User: The target is a bacterial serine/threonine protein kinase.

Target sequence: MTPPPLQPCPGCGGRFPDSDAPTHAYIGASPGCWAVYCEVLGREYGQQRNPRWHRHTVDAYAASHPGVESRRSIQSVAGHLIALHLLIDRGLEPSFVIKAIGAAVRSAPAFHWLEPPSFAGAMNILDIAATTTTDQHERAVYAWAESVWRVWQPHHATVRAWAEALQK

Starting minibinder: SKSDADYIIELLQDQLKRNDFLEWVTNMLVDELELFVEINAPKFLGYLKPGGKDYKYIEDLVRRSKEVIKKVKAAM

Predicted starting complex, target first:
Amino acid sequence: MTPPPLQPCPGCGGRFPDSDAPTHAYIGASPGCWAVYCEVLGREYGQQRNPRWHRHTVDAYAASHPGVESRRSIQSVAGHLIALHLLIDRGLEPSFVIKAIGAAVRSAPAFHWLEPPSFAGAMNILDIAATTTTDQHERAVYAWAESVWRVWQPHHATVRAWAEALQK
Amino acid sequence: SKSDADYIIELLQDQLKRNDFLEWVTNMLVDELELFVEINAPKFLGYLKPGGKDYKYIEDLVRRSKEVIKKVKAAM
């Protein structure tokens, strides 16, 4: 019996078995990648009811799977990159990130599509799935989020400007 | 000097920007809550004792989350 060949995920570039299973409409992950992500999310909730690193997991995953340009993918990429900026550059406590976005002033900047970087230099969900203890998982998630934010460096000034506009 | 029409145009353009912002925030929140309802909570419930306090809390949270998502989608 030959296992399915590994295929690169169109988002993160990680290699997963080929599959016809469902995936997300605009978070541009292969079905194999999405399945591992769902298992990681289940592990996070099974370890703690409200793990402080859950925010990083969600934002890092979405930001490394920008998909193809559309209104929804522009919204998703902008929101998750703003979240990574707040977490990493500003050191905002993870529990406040969604509140900070939702409490922003009356108008948002006009978000636009950012040309995605290569994610070959970033960690991916397989690095998280490979961890075996809660402490390893938490540290890996922080490193993963930082690596994803780092490859987005060409767009940091734009994302910072978006975040600043939200606070006015 | 500006006419009333000039001011109304400006106010309506501001309202369009506010509508875009609210849609963006709503979509981000709904996406997060849907991930919780569809993926996180079912897996977490598998670790909890059925009928226990924590199990009942998560069940109630899922129910309330589904209600809010339904209302939000109906309003969009």

All structures and changes in binding discussed here come from prediction, not measurement.

The first candidate is Asp31Met, in the binder's second helix, where the aspartate hydrogen-bonds to target Tyr26 and forms a salt bridge with Arg72. What happens?

Expert: Predicted affinity decreases, so the starting design remains the parent. The candidate cannot be placed reliably on the target, probably because methionine cannot supply those polar interactions.

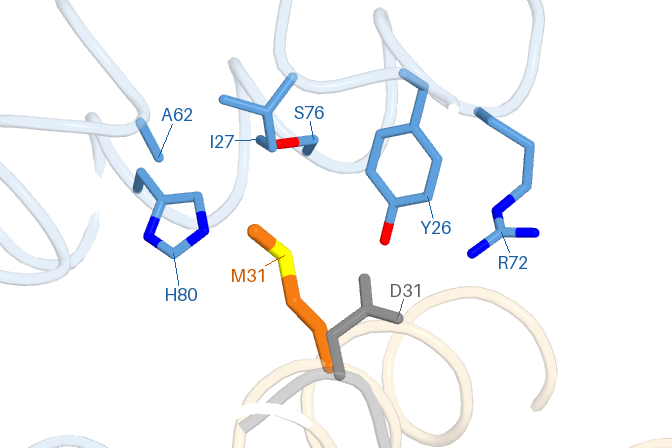
Asp31Met near target Tyr26 and Arg72, with the old side chain gray, the new one orange and target residues blue. Only one of the repeated predictions is pictured each time, with dashes for its possible hydrogen bonds; the text goes by what most predictions agree on, which may be fewer bonds.

User: What about Met28His? This second-helix methionine rests against target Gly79 and His80.

Expert: The mutation is computed to be strongly unfavorable, with no dependable binding geometry. A flexible, nonpolar chain likely fits against the target helix better than a rigid, polar ring.

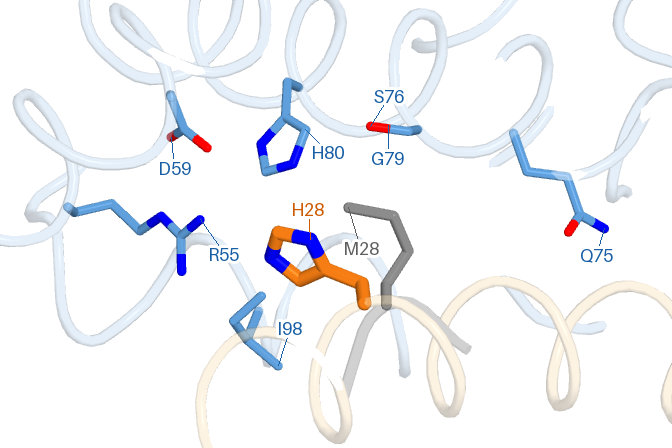
Met28His beside target Gly79 and His80.

User: Further along, binder Leu35 touches target Tyr37, Leu41 and Val58. How does Leu35Lys fare?

Expert: It underperforms in silico by a wide margin. Its placement is uncertain, but burying a charge in that hydrophobic patch would presumably be costly.

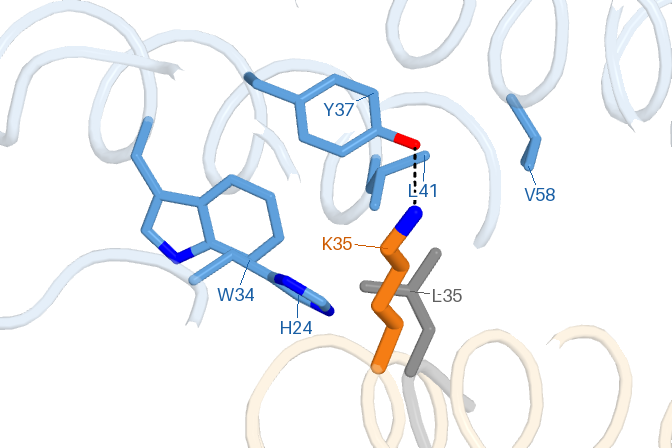
Leu35Lys among target Tyr37, Leu41 and Val58.

User: Asp54, in the binder's third helix, forms a salt bridge with target Arg49. What does Asp54Glu do?

Expert: It is predicted to be neutral and is not kept. The glutamate only grazes Arg49, and binder Asp31 loses its bridge to target Arg72, suggesting that neither pairing is decisive.

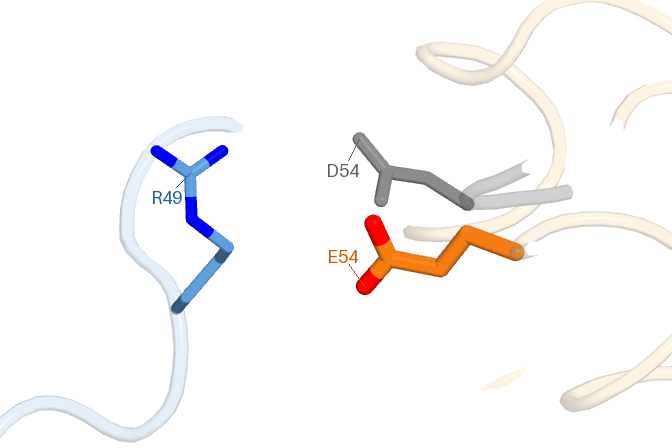
Asp54Glu with target Arg49.

User: And Lys43Ile? This second-helix lysine lies against target Glu39 and Gly42, pairing its charge with Glu39.

Expert: Predicted affinity hardly moves, and the parent stays. Isoleucine keeps the Gly42 contact but gives up Glu39, while binder Phe44 loses touch with target Gly46. The salt bridge seems to add little, as is common near solvent.

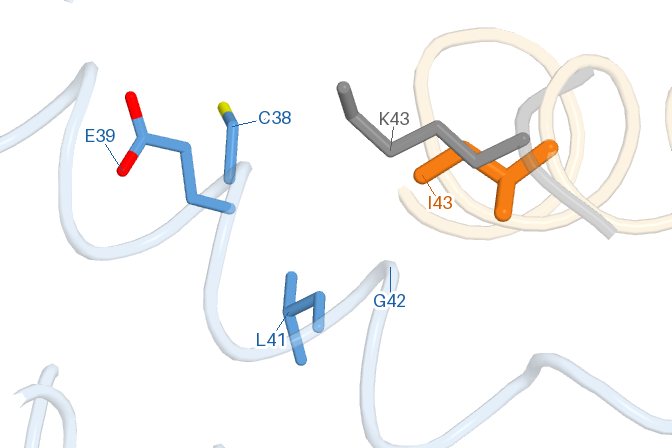
Lys43Ile beside target Glu39 and Gly42.

User: How does Asp31Glu compare, given the aspartate's links to target Tyr26 and Arg72?

Expert: It performs about like the parent in silico and is not carried forward. Glutamate leans on target Tyr26 and hydrogen-bonds to it, Ser76 and His80. The Arg72 bridge goes, as does binder Phe44's contact with target Gly46. Considering the methionine result, this site appears to need hydrogen bonding more than an exact length.

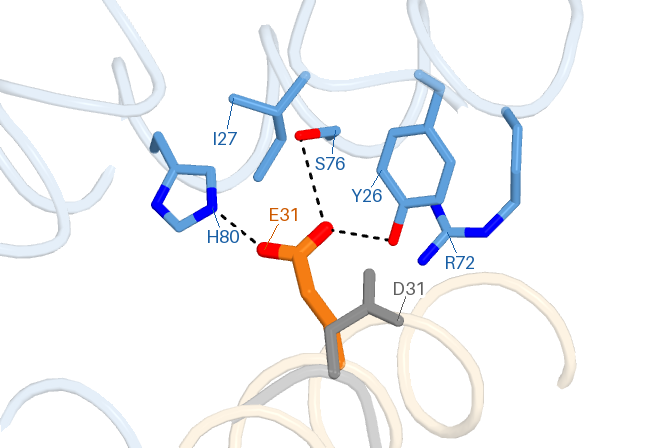
Asp31Glu with target Tyr26, Arg72, Ser76 and His80.

User: Early in the binder's second helix, Glu23 makes a salt bridge with target Arg71. What follows from Glu23Trp?

Expert: The mutation is predicted to be deleterious, and no trustworthy complex emerges. A plausible cause is that the bulky, neutral ring cannot complement the arginine's charge.

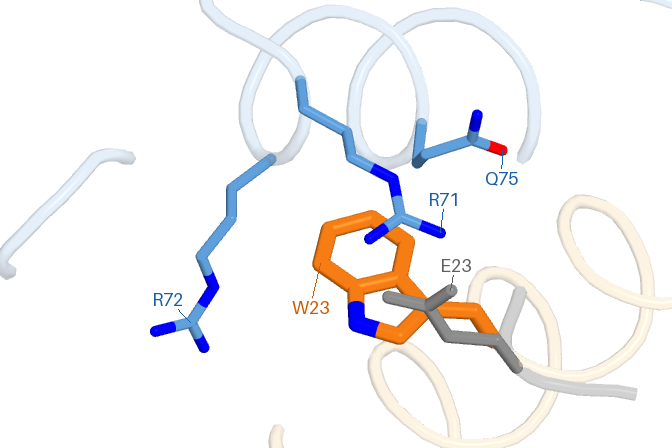
Glu23Trp near target Arg71, Arg72 and Gln75.

User: In the same helix, Leu29 only brushes target Ile98. What about Leu29Tyr?

Expert: Predicted affinity increases greatly, and this candidate becomes the parent. Tyrosine nestles against target Ile98 and Ile101, and the binder shifts. In its first helix, Asp4 gains a salt bridge with target Arg55 and contact with Ile98, while binder Tyr7 reaches target Ser95. Binder Asp20 loses its bridge to target Arg71, and binder Phe21 leaves target Ala104 and Ala108. The larger ring probably covers hydrophobic surface that leucine could scarcely reach, and the first helix's new contacts may contribute too.

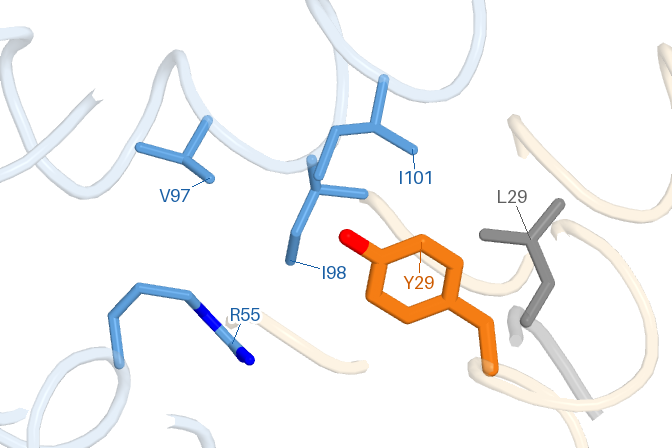
Leu29Tyr beside target Ile98 and Ile101.

User: In this parent, Glu23 pairs with target Arg71 and also hydrogen-bonds to Gln75. How does Glu23Tyr do?

Expert: It is computed to be highly unfavorable, leaving the bound arrangement unresolved. As with tryptophan, an aromatic ring seems a poor substitute for the carboxylate.

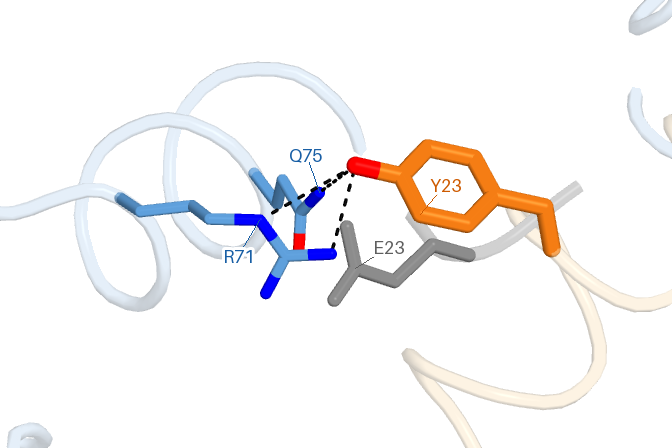
Glu23Tyr with target Arg71 and Gln75.

User: And Glu23Asp, where the glutamate has those same target partners?

Expert: Predicted affinity decreases sharply, with no reliable placement. Charge alone is apparently insufficient: aspartate may be too short to engage both partners. The substitutions here together suggest a need for glutamate's charge and its reach.

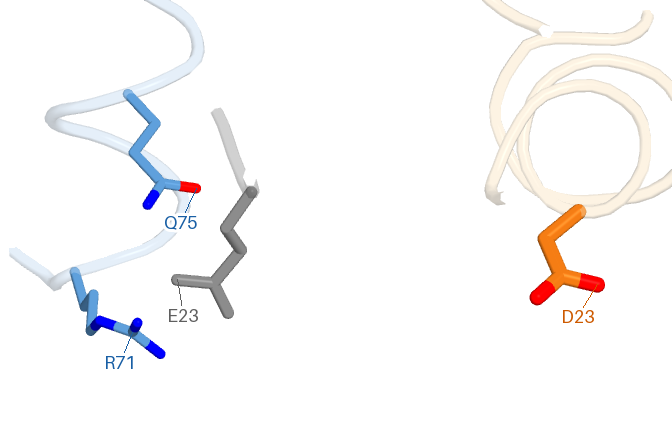
Glu23Asp overlaid on the parent's pose, near target Arg71 and Gln75.

User: Late in the binder's second helix, Phe44 contacts target Tyr45, Gly46, Gln48 and Arg49. What does Phe44Tyr change?

Expert: The mutation is predicted to be neutral, so the parent is retained. Tyrosine touches just Tyr45 and Arg49 on the target. Its hydroxyl seems to offer no net gain, and the lost contacts may matter little.

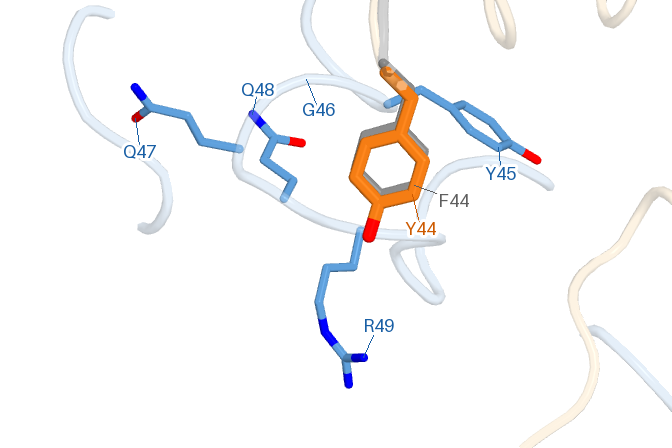
Phe44Tyr alongside target Tyr45, Gly46, Gln48 and Arg49.

User: Arg18, in the binder's first helix, hydrogen-bonds to the backbone of target Ala104. What happens with Arg18Ile?

Expert: This candidate badly underperforms in silico, and its contacts cannot be assigned with confidence. Isoleucine's short, nonpolar side chain cannot make that bond, though this may be only part of the explanation.

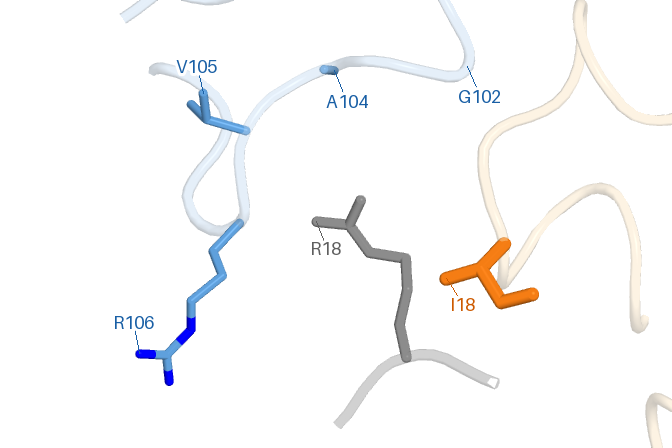
Arg18Ile superimposed on the parent's pose, near target Ala104 and Arg106.

User: What about Glu32Asp? This second-helix glutamate forms a salt bridge with target Arg55 and sits against Val58.

Expert: It is predicted to be severely deleterious, with no well-defined complex. Removing a methylene likely draws the charge away from Arg55 and reduces contact with Val58.

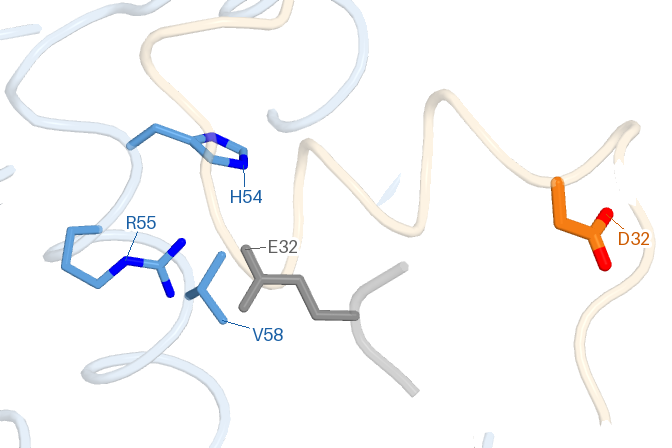
Glu32Asp laid onto the parent's pose, beside target Arg55 and Val58.

User: Binder Asn40, also in the second helix, touches target Leu41 and Tyr45. How does Asn40Ile fare?

Expert: Predicted affinity is essentially unchanged, and the mutation is not adopted. Isoleucine keeps both neighbors. Binder Ser1 and Gln15 gain hydrogen bonds to target Asn50 and the Gly102 backbone, respectively, and binder Asp31 settles against target Tyr26. Meanwhile, binder Lys43, Phe44 and Tyr47 lose their respective contacts with target Gly42, Gln48 and Gly46. These changes may cancel out.

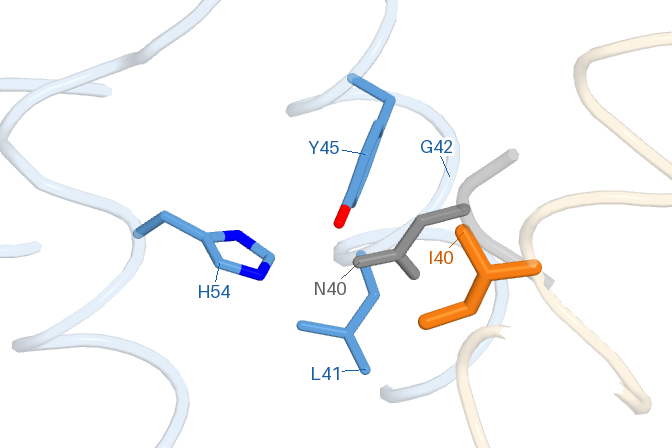
Asn40Ile beside target Leu41 and Tyr45.

User: In the binder's N-terminal loop, Lys2 hydrogen-bonds through its backbone to target Asn50. What does Lys2Ser do?

Expert: Predicted affinity decreases steeply, and the binder's position becomes uncertain. The contacts do not explain this, since serine has the same backbone.

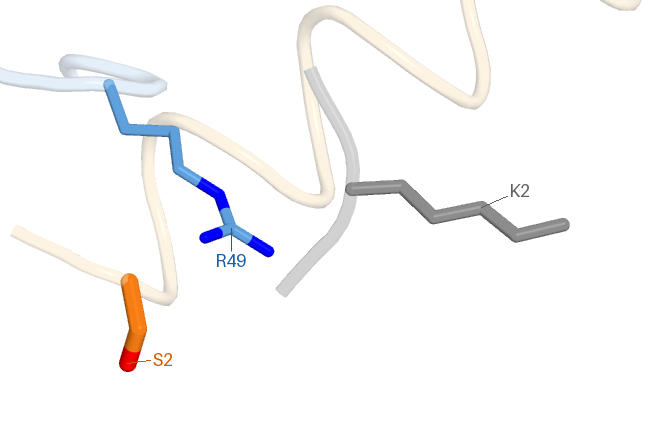
Lys2Ser overlaid on the parent's pose, with target Arg49.

User: How about Phe44Ala, where the parent's ring meets target Tyr45, Gly46, Gln48 and Arg49?

Expert: It outperforms the parent in silico and replaces it. Alanine retains only the Tyr45 contact, but binder Ser3 now touches target Tyr45 and Asn50, and the backbone of binder Ala5 hydrogen-bonds to that tyrosine. Removing the ring, which Phe44Tyr preserved, may let the binder's N-terminus approach.

Binder Trp24 loses contact with target Ala108, and binder Arg18 and Glu23 lose their hydrogen bonds to target Ala104 and Gln75. Those bonds alone are therefore unlikely to explain the earlier results at positions 18 and 23.

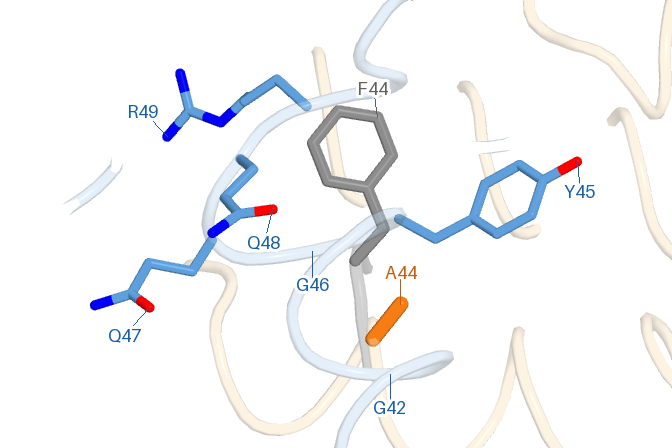
Phe44Ala near target Tyr45, Gly46, Gln48 and Arg49.

User: Which design is best overall, and what does this target want from a binder?

Expert: The best carries Leu29Tyr and Phe44Ala, and it far outperforms the starting design in silico, with a confidently modelled interface.

Its sequence: SKSDADYIIELLQDQLKRNDFLEWVTNMYVDELELFVEINAPKALGYLKPGGKDYKYIEDLVRRSKEVIKKVKAAM

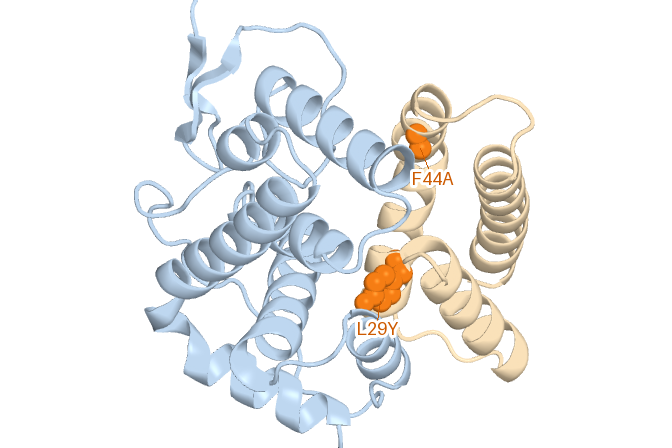
The whole final complex, with the target pale blue, the binder pale orange and the side chains from Leu29Tyr and Phe44Ala as orange spheres.

The predictions favor an interface built on the binder's second helix, with tyrosine at 29 against target Ile98 and Ile101, flexible methionine at 28 against target Gly79 and His80, and hydrophobic leucine at 35, which ends up beside target His24 and Trp34. Binder Trp24 and the first helix's Asp4 and Tyr7 also sit in the modelled interface, though no candidate tests them.

Around this core, the predictions favor glutamate at binder positions 23 and 32, long enough to reach target Arg71 and Arg55, and either acidic residue at 31 to hydrogen-bond with target Tyr26. At binder position 44, small alanine is preferred to an aromatic ring, while positions 40, 43 and 54 tolerate the mutations tried.

The predictions argue against a positive charge at binder position 35, histidine at 28, methionine at 31, aromatics at 23, shorter acids at 23 or 32, and trading Arg18 for isoleucine or Lys2 for serine.